# Nanobody variants against very short patch repair endonuclease

Target, bacterial very short patch repair endonuclease: MDTLSKSERSKRMSLVRSRNTKPEQLVRLVLRALGYHFTTHDRALPGNPDFVFRKRKKVIFVHGCFWHRHTCFNGVRLPKSRKGFWIAKLERNIQRDRRNRRLVNKQGWRYMTIWECKMKHPSDLTGRITRFLESK

Starting nanobody, numbered sequentially rather than by an antibody scheme: QVQLQESGGGLVQAGGSLRLSCAASGYTFPFEPMGWYRQAPGKEREFVAAILIDGITNYADSVKGRFTISRDNAKNTVYLQMNSLKPEDTAVYYCAALAIRNGIATLYWGQGTQVTVSS

All structures and effects described here were computed, and none was measured experimentally.

## Trial 1: p.Ile100Met

Ile100, in the binder's CDR3, lay against target Leu26 and Pro122. Methionine was predicted to improve binding, and this variant became the reference. Met100 kept both partners and reached target His121, while binder Leu98 gained contact with Pro122. The longer, unbranched chain probably fitted this largely hydrophobic patch better.

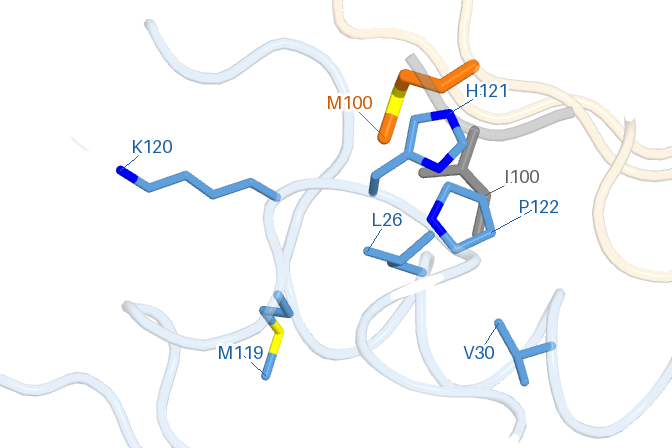
The p.Ile100Met site, with the old side chain gray, the new one orange, and target residues including Leu26, His121 and Pro122 blue. Each close-up shows one of several predicted models, with close polar atoms joined by dashes; the text counts only contacts that most of the models share.

## Trial 2: p.Leu52Val

Binder Leu52, in CDR2, rested on target Thr126. Shortening it to valine was predicted to improve binding, and the mutation was carried forward. Val52 still touched Thr126, and binder Pro33 now did too, although binder Leu98 lost target Ala33. The smaller residue may have let CDR1 settle closer.

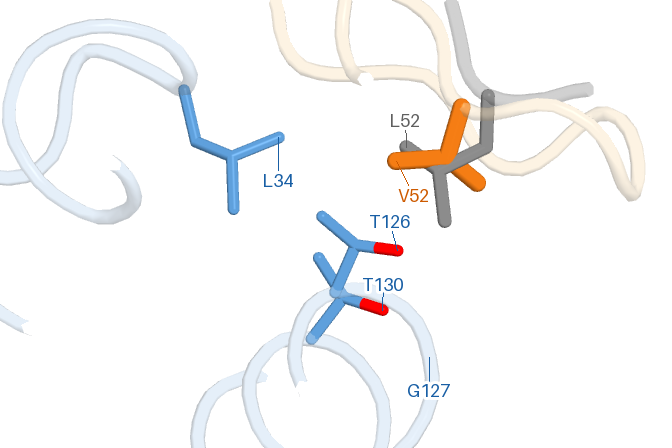
The p.Leu52Val site beside target Leu34, Thr126 and Thr130.

## Trial 3: p.Ile104Ser

Binder Ile104, in CDR3, only grazed target Arg19 and Thr21. Serine was predicted to impair binding. It made no lasting contact, and the backbone of binder Ala105 lost its hydrogen bond to Thr21. Binder Pro33 and Leu98 also parted from target Thr126 and Pro122, respectively, suggesting that isoleucine had helped position the loop.

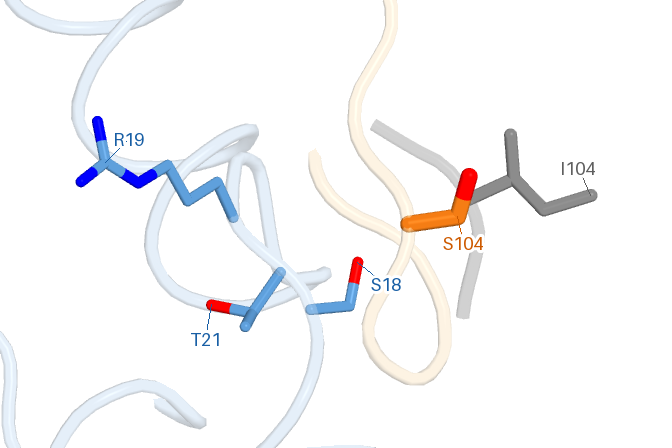
The p.Ile104Ser site with target Ser18, Arg19 and Thr21.

## Trial 4: p.Val52Asn, p.Asn58Leu, p.Gly103Met, p.Ala105Ser

In CDR2, Val52 touched target Thr126, while Asn58 hydrogen-bonded to the target's Leu34 backbone and leaned on its Tyr36. In CDR3, Gly103 and Ala105 both bonded to target Thr21 through their backbones. Together the mutations were predicted to impair binding severely, and no reliable pose emerged. Leucine could not have reproduced the Asn58 side-chain bond, but no single cause was isolated.

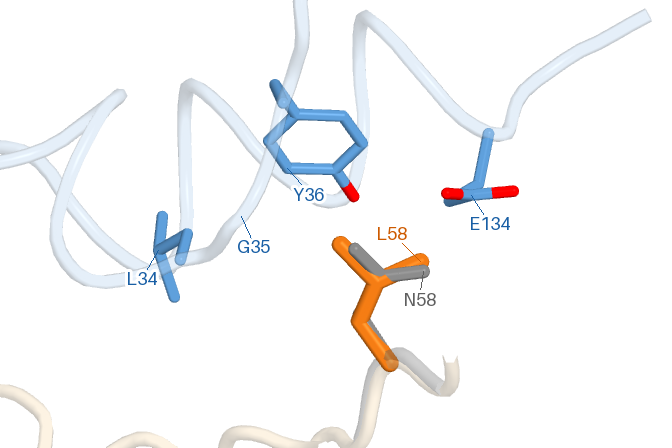
The p.Asn58Leu mutation, overlaid on the reference pose, near target Leu34, Tyr36 and Glu134.

## Trial 5: p.Glu32Ser

Binder Glu32, in CDR1, lay against target Ser123 and Thr126 and hydrogen-bonded to the latter. The mutation was predicted to impair binding. Ser32 retained only the Ser123 contact, presumably being too short to reach the threonine.

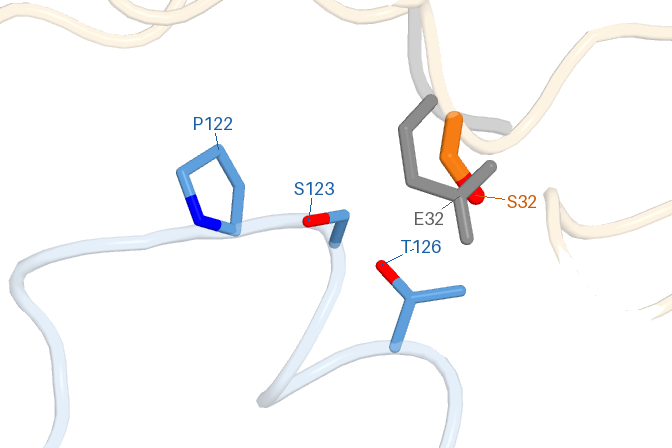
The p.Glu32Ser site facing target Pro122, Ser123 and Thr126.

## Trial 6: p.Pro33Gly, p.Asn58Pro, p.Asn102Asp, p.Ile104Thr

Binder Pro33 sat on target Ala33, Leu34 and Thr126, and binder Asn58 engaged target Leu34 and Tyr36. In CDR3, Asn102 and Ile104 brushed the target's Arg19–Thr21 stretch. This combination was predicted to impair binding greatly. The pose shifted: Gly33 and Asp102 had no steady partners, Thr104 grazed target Leu26, and Pro58 touched Tyr36 and target Thr130 without the Leu34 hydrogen bond. New contacts from binder Tyr37 and Val52 apparently could not offset these losses and the reduced packing of binder Ala50 and Leu98.

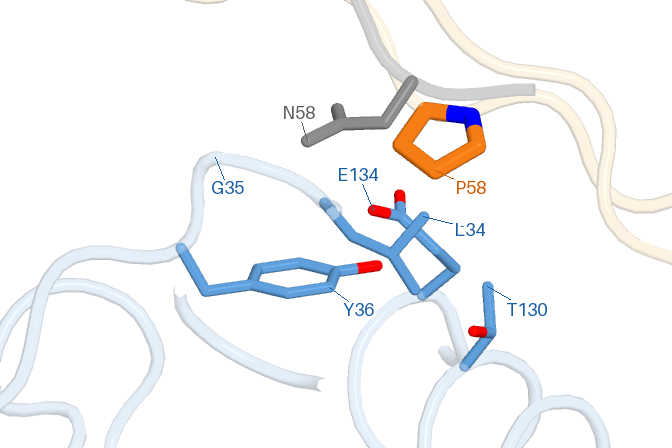
The p.Asn58Pro site with target Leu34, Tyr36 and Thr130.

## Trial 7: p.Pro33Tyr

Here binder Pro33, nestled against target Ala33, Leu34 and Thr126, was changed alone. Tyrosine was predicted to impair binding sharply, and the complex could not be modelled confidently. Its aromatic ring was probably too bulky for the space.

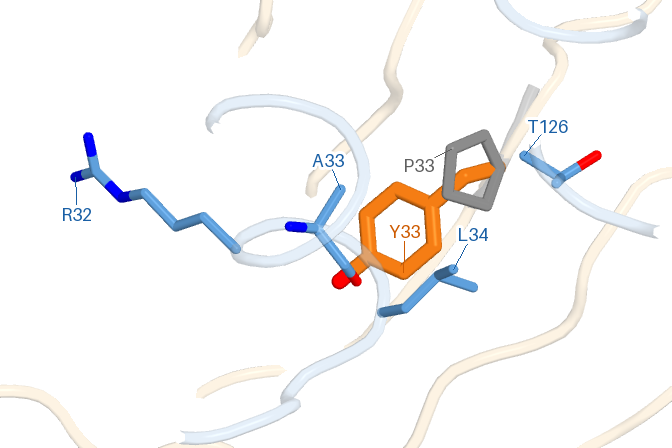
The p.Pro33Tyr mutation, overlaid on the reference pose, near target Ala33, Leu34 and Thr126.

## Trial 8: p.Ile104Phe

Phenylalanine replaced binder Ile104, which lightly touched target Arg19 and Thr21. It was predicted to impair binding. The ring found no stable partner, and binder Pro33 lost target Thr126, so hydrophobic bulk alone seemed insufficient here.

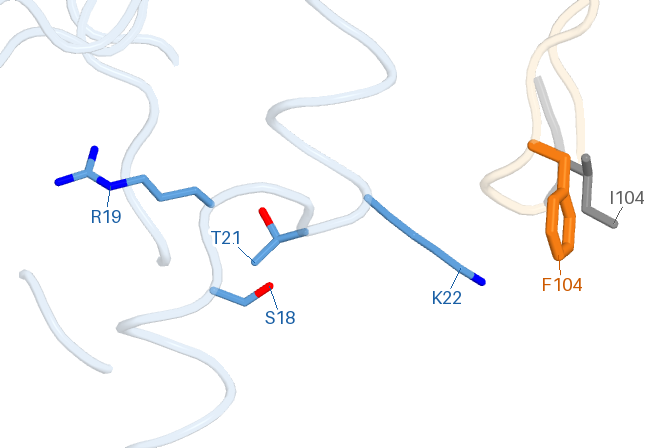
The p.Ile104Phe site alongside target Arg19, Thr21 and Lys22.

## Trial 9: p.Gly103Thr

Binder Gly103 shared a backbone-to-backbone hydrogen bond with target Thr21. Introducing threonine was predicted to impair binding, even though that bond survived and another formed with target Asn20. The contacts did not explain this result, though the loop may have needed glycine's flexibility.

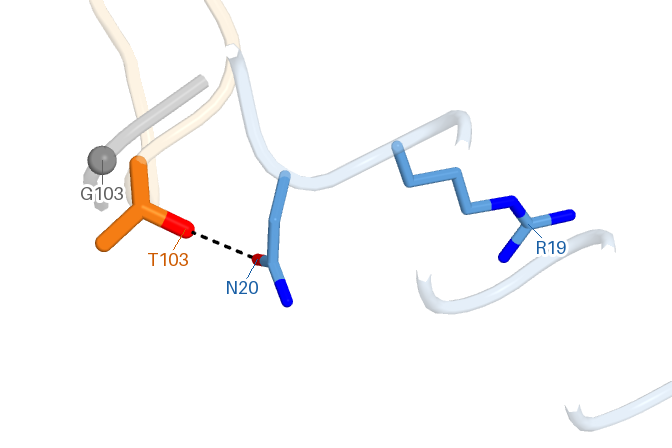
The p.Gly103Thr site next to target Arg19 and Asn20.

## Trial 10: p.Ile56Val

Binder Ile56, in CDR2, leaned on target Thr130. With valine, predicted binding was essentially unchanged, and the reference stood. Val56 kept the contact, so the extra carbon probably contributed little.

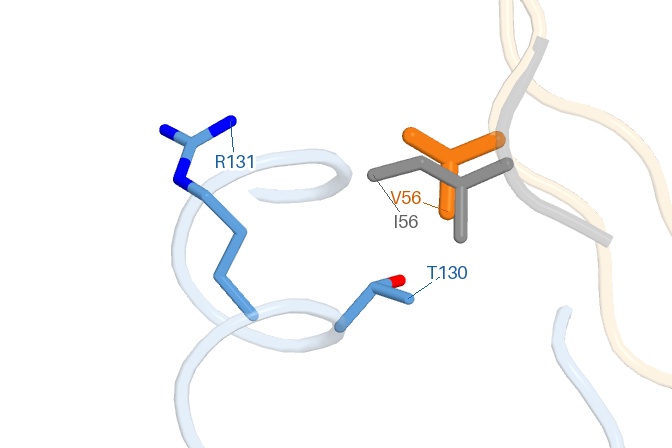
The p.Ile56Val site with target Thr130 and Arg131.

## Trial 11: p.Ile104Gln

Binder Ile104, at the fringe of target Arg19 and Thr21, became glutamine. Binding was predicted to stay about the same, and the mutation was not kept. Gln104 lay along Arg19 and hydrogen-bonded to its backbone, while binder Glu32 gained target Pro122. Staying in touch with Arg19, which serine and phenylalanine failed to do, may have mattered more than hydrophobicity.

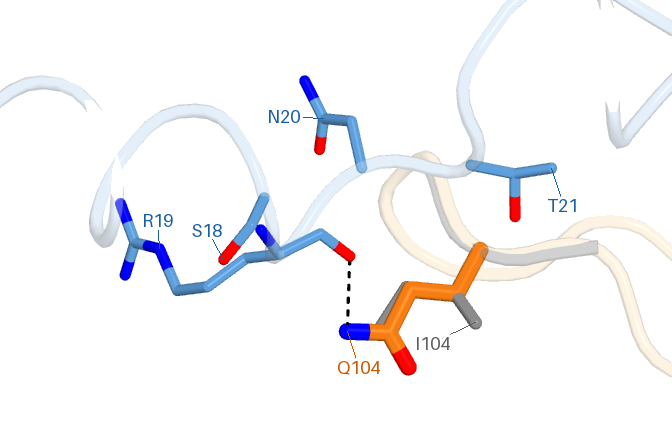
The p.Ile104Gln site beside target Arg19, Asn20 and Thr21.

## Trial 12: p.Pro33Met, p.Ala50Tyr, p.Ile56Asn, p.Ala105Tyr

Binder Pro33 and CDR2's Ala50 both touched target Leu34, while binder Ile56 and Ala105 met target Thr130 and Thr21, respectively. The set was predicted to impair binding severely and gave no dependable pose. Crowding from tyrosines at two alanine sites was a plausible cause, though neither was tested alone.

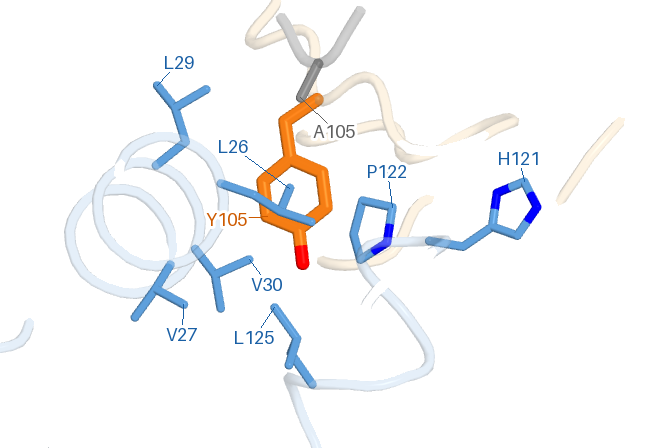
The p.Ala105Tyr mutation, overlaid on the reference pose, near target Leu26, Leu29 and Pro122.

## Trial 13: p.Ala50Asp, p.Asp54Tyr, p.Asn58Ser, p.Ile104Arg

In CDR2, Ala50 and Asn58 engaged target Leu34, and Asp54 formed a salt bridge with target Arg131. Binder Ile104 skimmed target Arg19 and Thr21. These mutations were predicted to impair binding heavily, leaving no trustworthy pose. Placing a charge against Leu34 and removing the salt bridge could each have contributed.

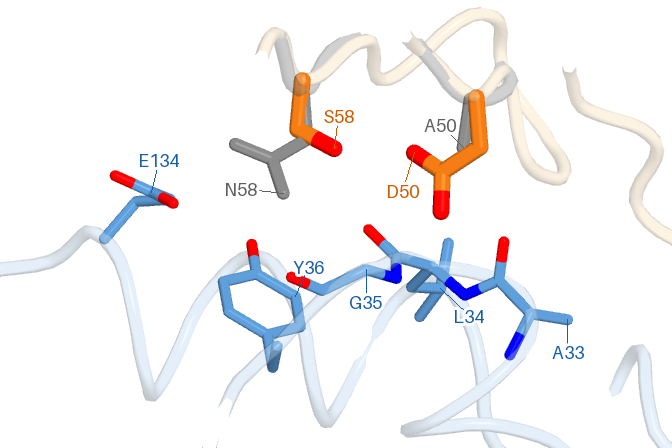
The p.Asn58Ser and p.Ala50Asp mutations, overlaid on the reference pose, near target Leu34, Gly35 and Tyr36.

## Trial 14: p.Pro33Ile, p.Met100Ile, p.Asn102Asp, p.Ile104Lys

Binder Pro33 contacted target Ala33, Leu34 and Thr126, and binder Met100 contacted target Leu26, His121 and Pro122. Binder Asn102 and Ile104 sat loosely by target Arg19. Predicted binding was about level, so the reference remained. Ile33 added target Val30, Ile100 gave up His121, and Asp102 and Lys104 stayed peripheral. A gain at position 33 may have balanced the loss of methionine.

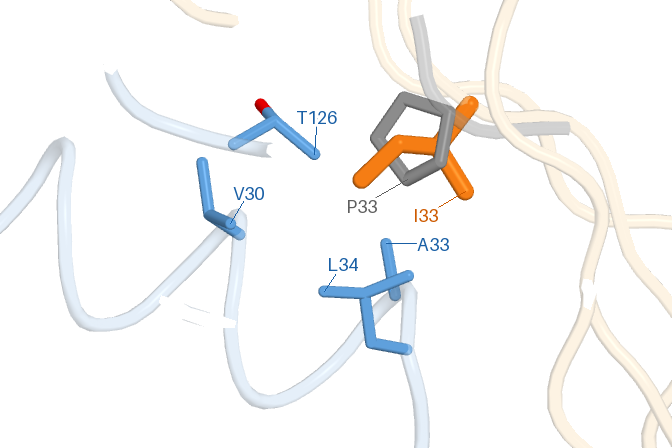
The p.Pro33Ile site among target Val30, Ala33, Leu34 and Thr126.

## Trial 15: p.Leu107Tyr

Binder Leu107, in CDR3, rested against target Arg32. Tyrosine was predicted to leave binding much the same and was not retained. It touched target Ala33 instead, while binder Glu32 gained target Pro122 and binder Pro33 lost target Thr126, apparently an even trade.

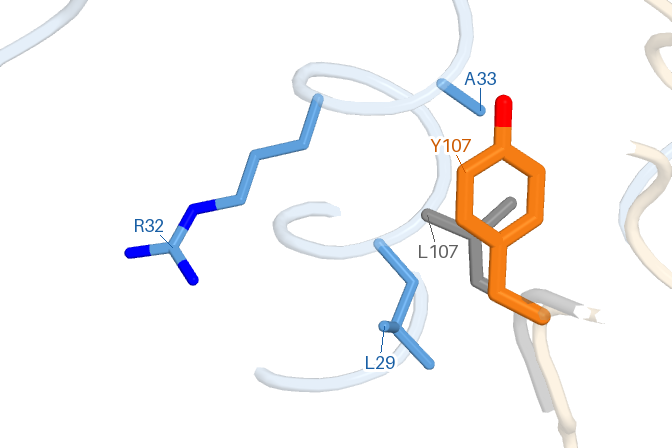
The p.Leu107Tyr site by target Leu29, Arg32 and Ala33.

## Trial 16: p.Pro33Ile, p.Val52Leu, p.Ile53Leu, p.Asn58Arg

Binder Pro33 covered target Ala33 and Leu34 and shared target Thr126 with binder Val52. In CDR2, Ile53 had no steady partner, and Asn58 held target Tyr36 and the Leu34 backbone. The combination was predicted to improve binding and became the reference.

Arg58 kept the asparagine's contacts, hydrogen-bonded to Tyr36 and formed a salt bridge with target Glu134, despite the like charge of target Arg56 nearby. Leu52 spanned Leu34 and Thr126, Ile33 kept Ala33 and Leu34, and Leu53 grazed target Ser123. Binder Glu32 switched its hydrogen bond from Thr126 to Ser123, and binder Ile56 left target Thr130. Arginine's reach and charge offered an attractive explanation, but its contribution was not isolated.

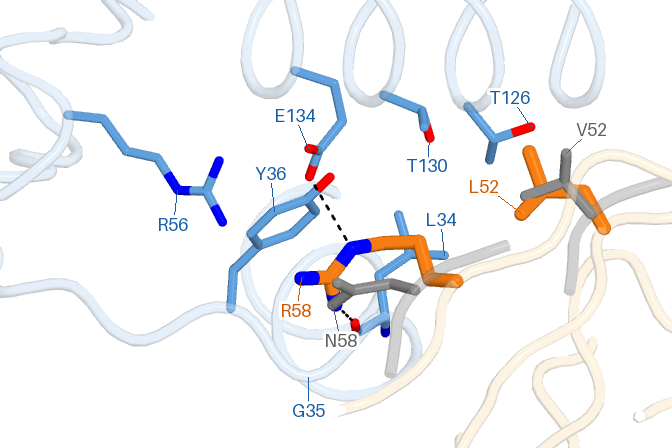
The p.Asn58Arg and p.Val52Leu sites with target Leu34, Tyr36, Arg56, Thr126 and Glu134.

## Trial 17: p.Ile33Leu, p.Leu52Trp, p.Ala105Leu, p.Leu107Asp

Binder Ile33 and Leu52 both lay on target Leu34, while binder Ala105 and Leu107 touched target Leu26 and Arg32, respectively. The mutations were predicted to impair binding drastically, with no credible pose. The larger residues at 52 and 105 may have overfilled the interface, although the four effects could not be separated.

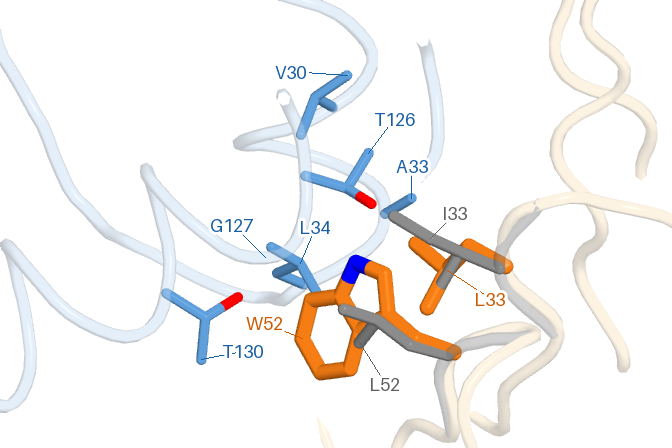
The p.Leu52Trp and p.Ile33Leu mutations, overlaid on the reference pose, near target Val30, Leu34 and Thr126.

## The best design and what the predictions favored

The trial 16 variant was the best overall: QVQLQESGGGLVQAGGSLRLSCAASGYTFPFEIMGWYRQAPGKEREFVAAILLDGITRYADSVKGRFTISRDNAKNTVYLQMNSLKPEDTAVYYCAALAMRNGIATLYWGQGTQVTVSS

It carried p.Pro33Ile, p.Ile53Leu, p.Asn58Arg and p.Ile100Met, with position 52 back at leucine, and was predicted to bind far better than the starting nanobody.

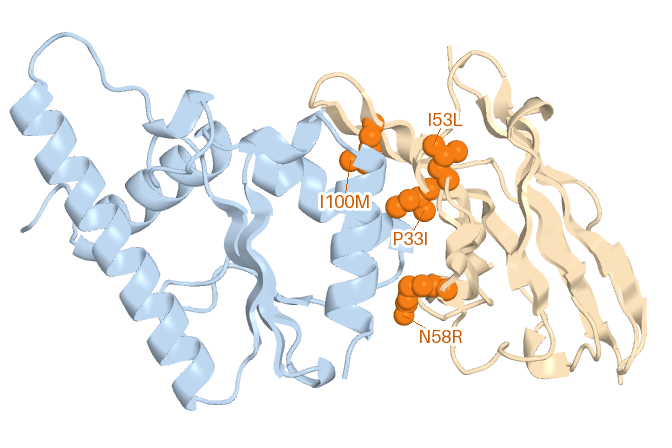
The final complex, with the target pale blue, the binder pale orange and side chains that differ from the start as orange spheres.

The predictions favored close hydrophobic packing on the target's helices. Binder Ile33, Phe47, Ala50 and Leu52 surrounded target Leu34, while binder Leu98, Met100 and Ala105 covered target Leu26, Leu29, Val30 and Pro122. On the binder, this meant proline or isoleucine at 33, valine or leucine at 52 depending on its neighbours, and flexible methionine at 100.

Around that core, the models favored polar side chains with reach: binder Glu32 to target Ser123 or Thr126, binder Arg58 to target Tyr36 and Glu134, and framework Tyr37 to the target's Arg32 backbone. They disfavored serine at binder position 32, tyrosine at 33, threonine in place of Gly103, and serine or phenylalanine at 104. Bulk or charge at 50 and large residues at 52 or 105 also looked best avoided, though that evidence came only from combined mutations.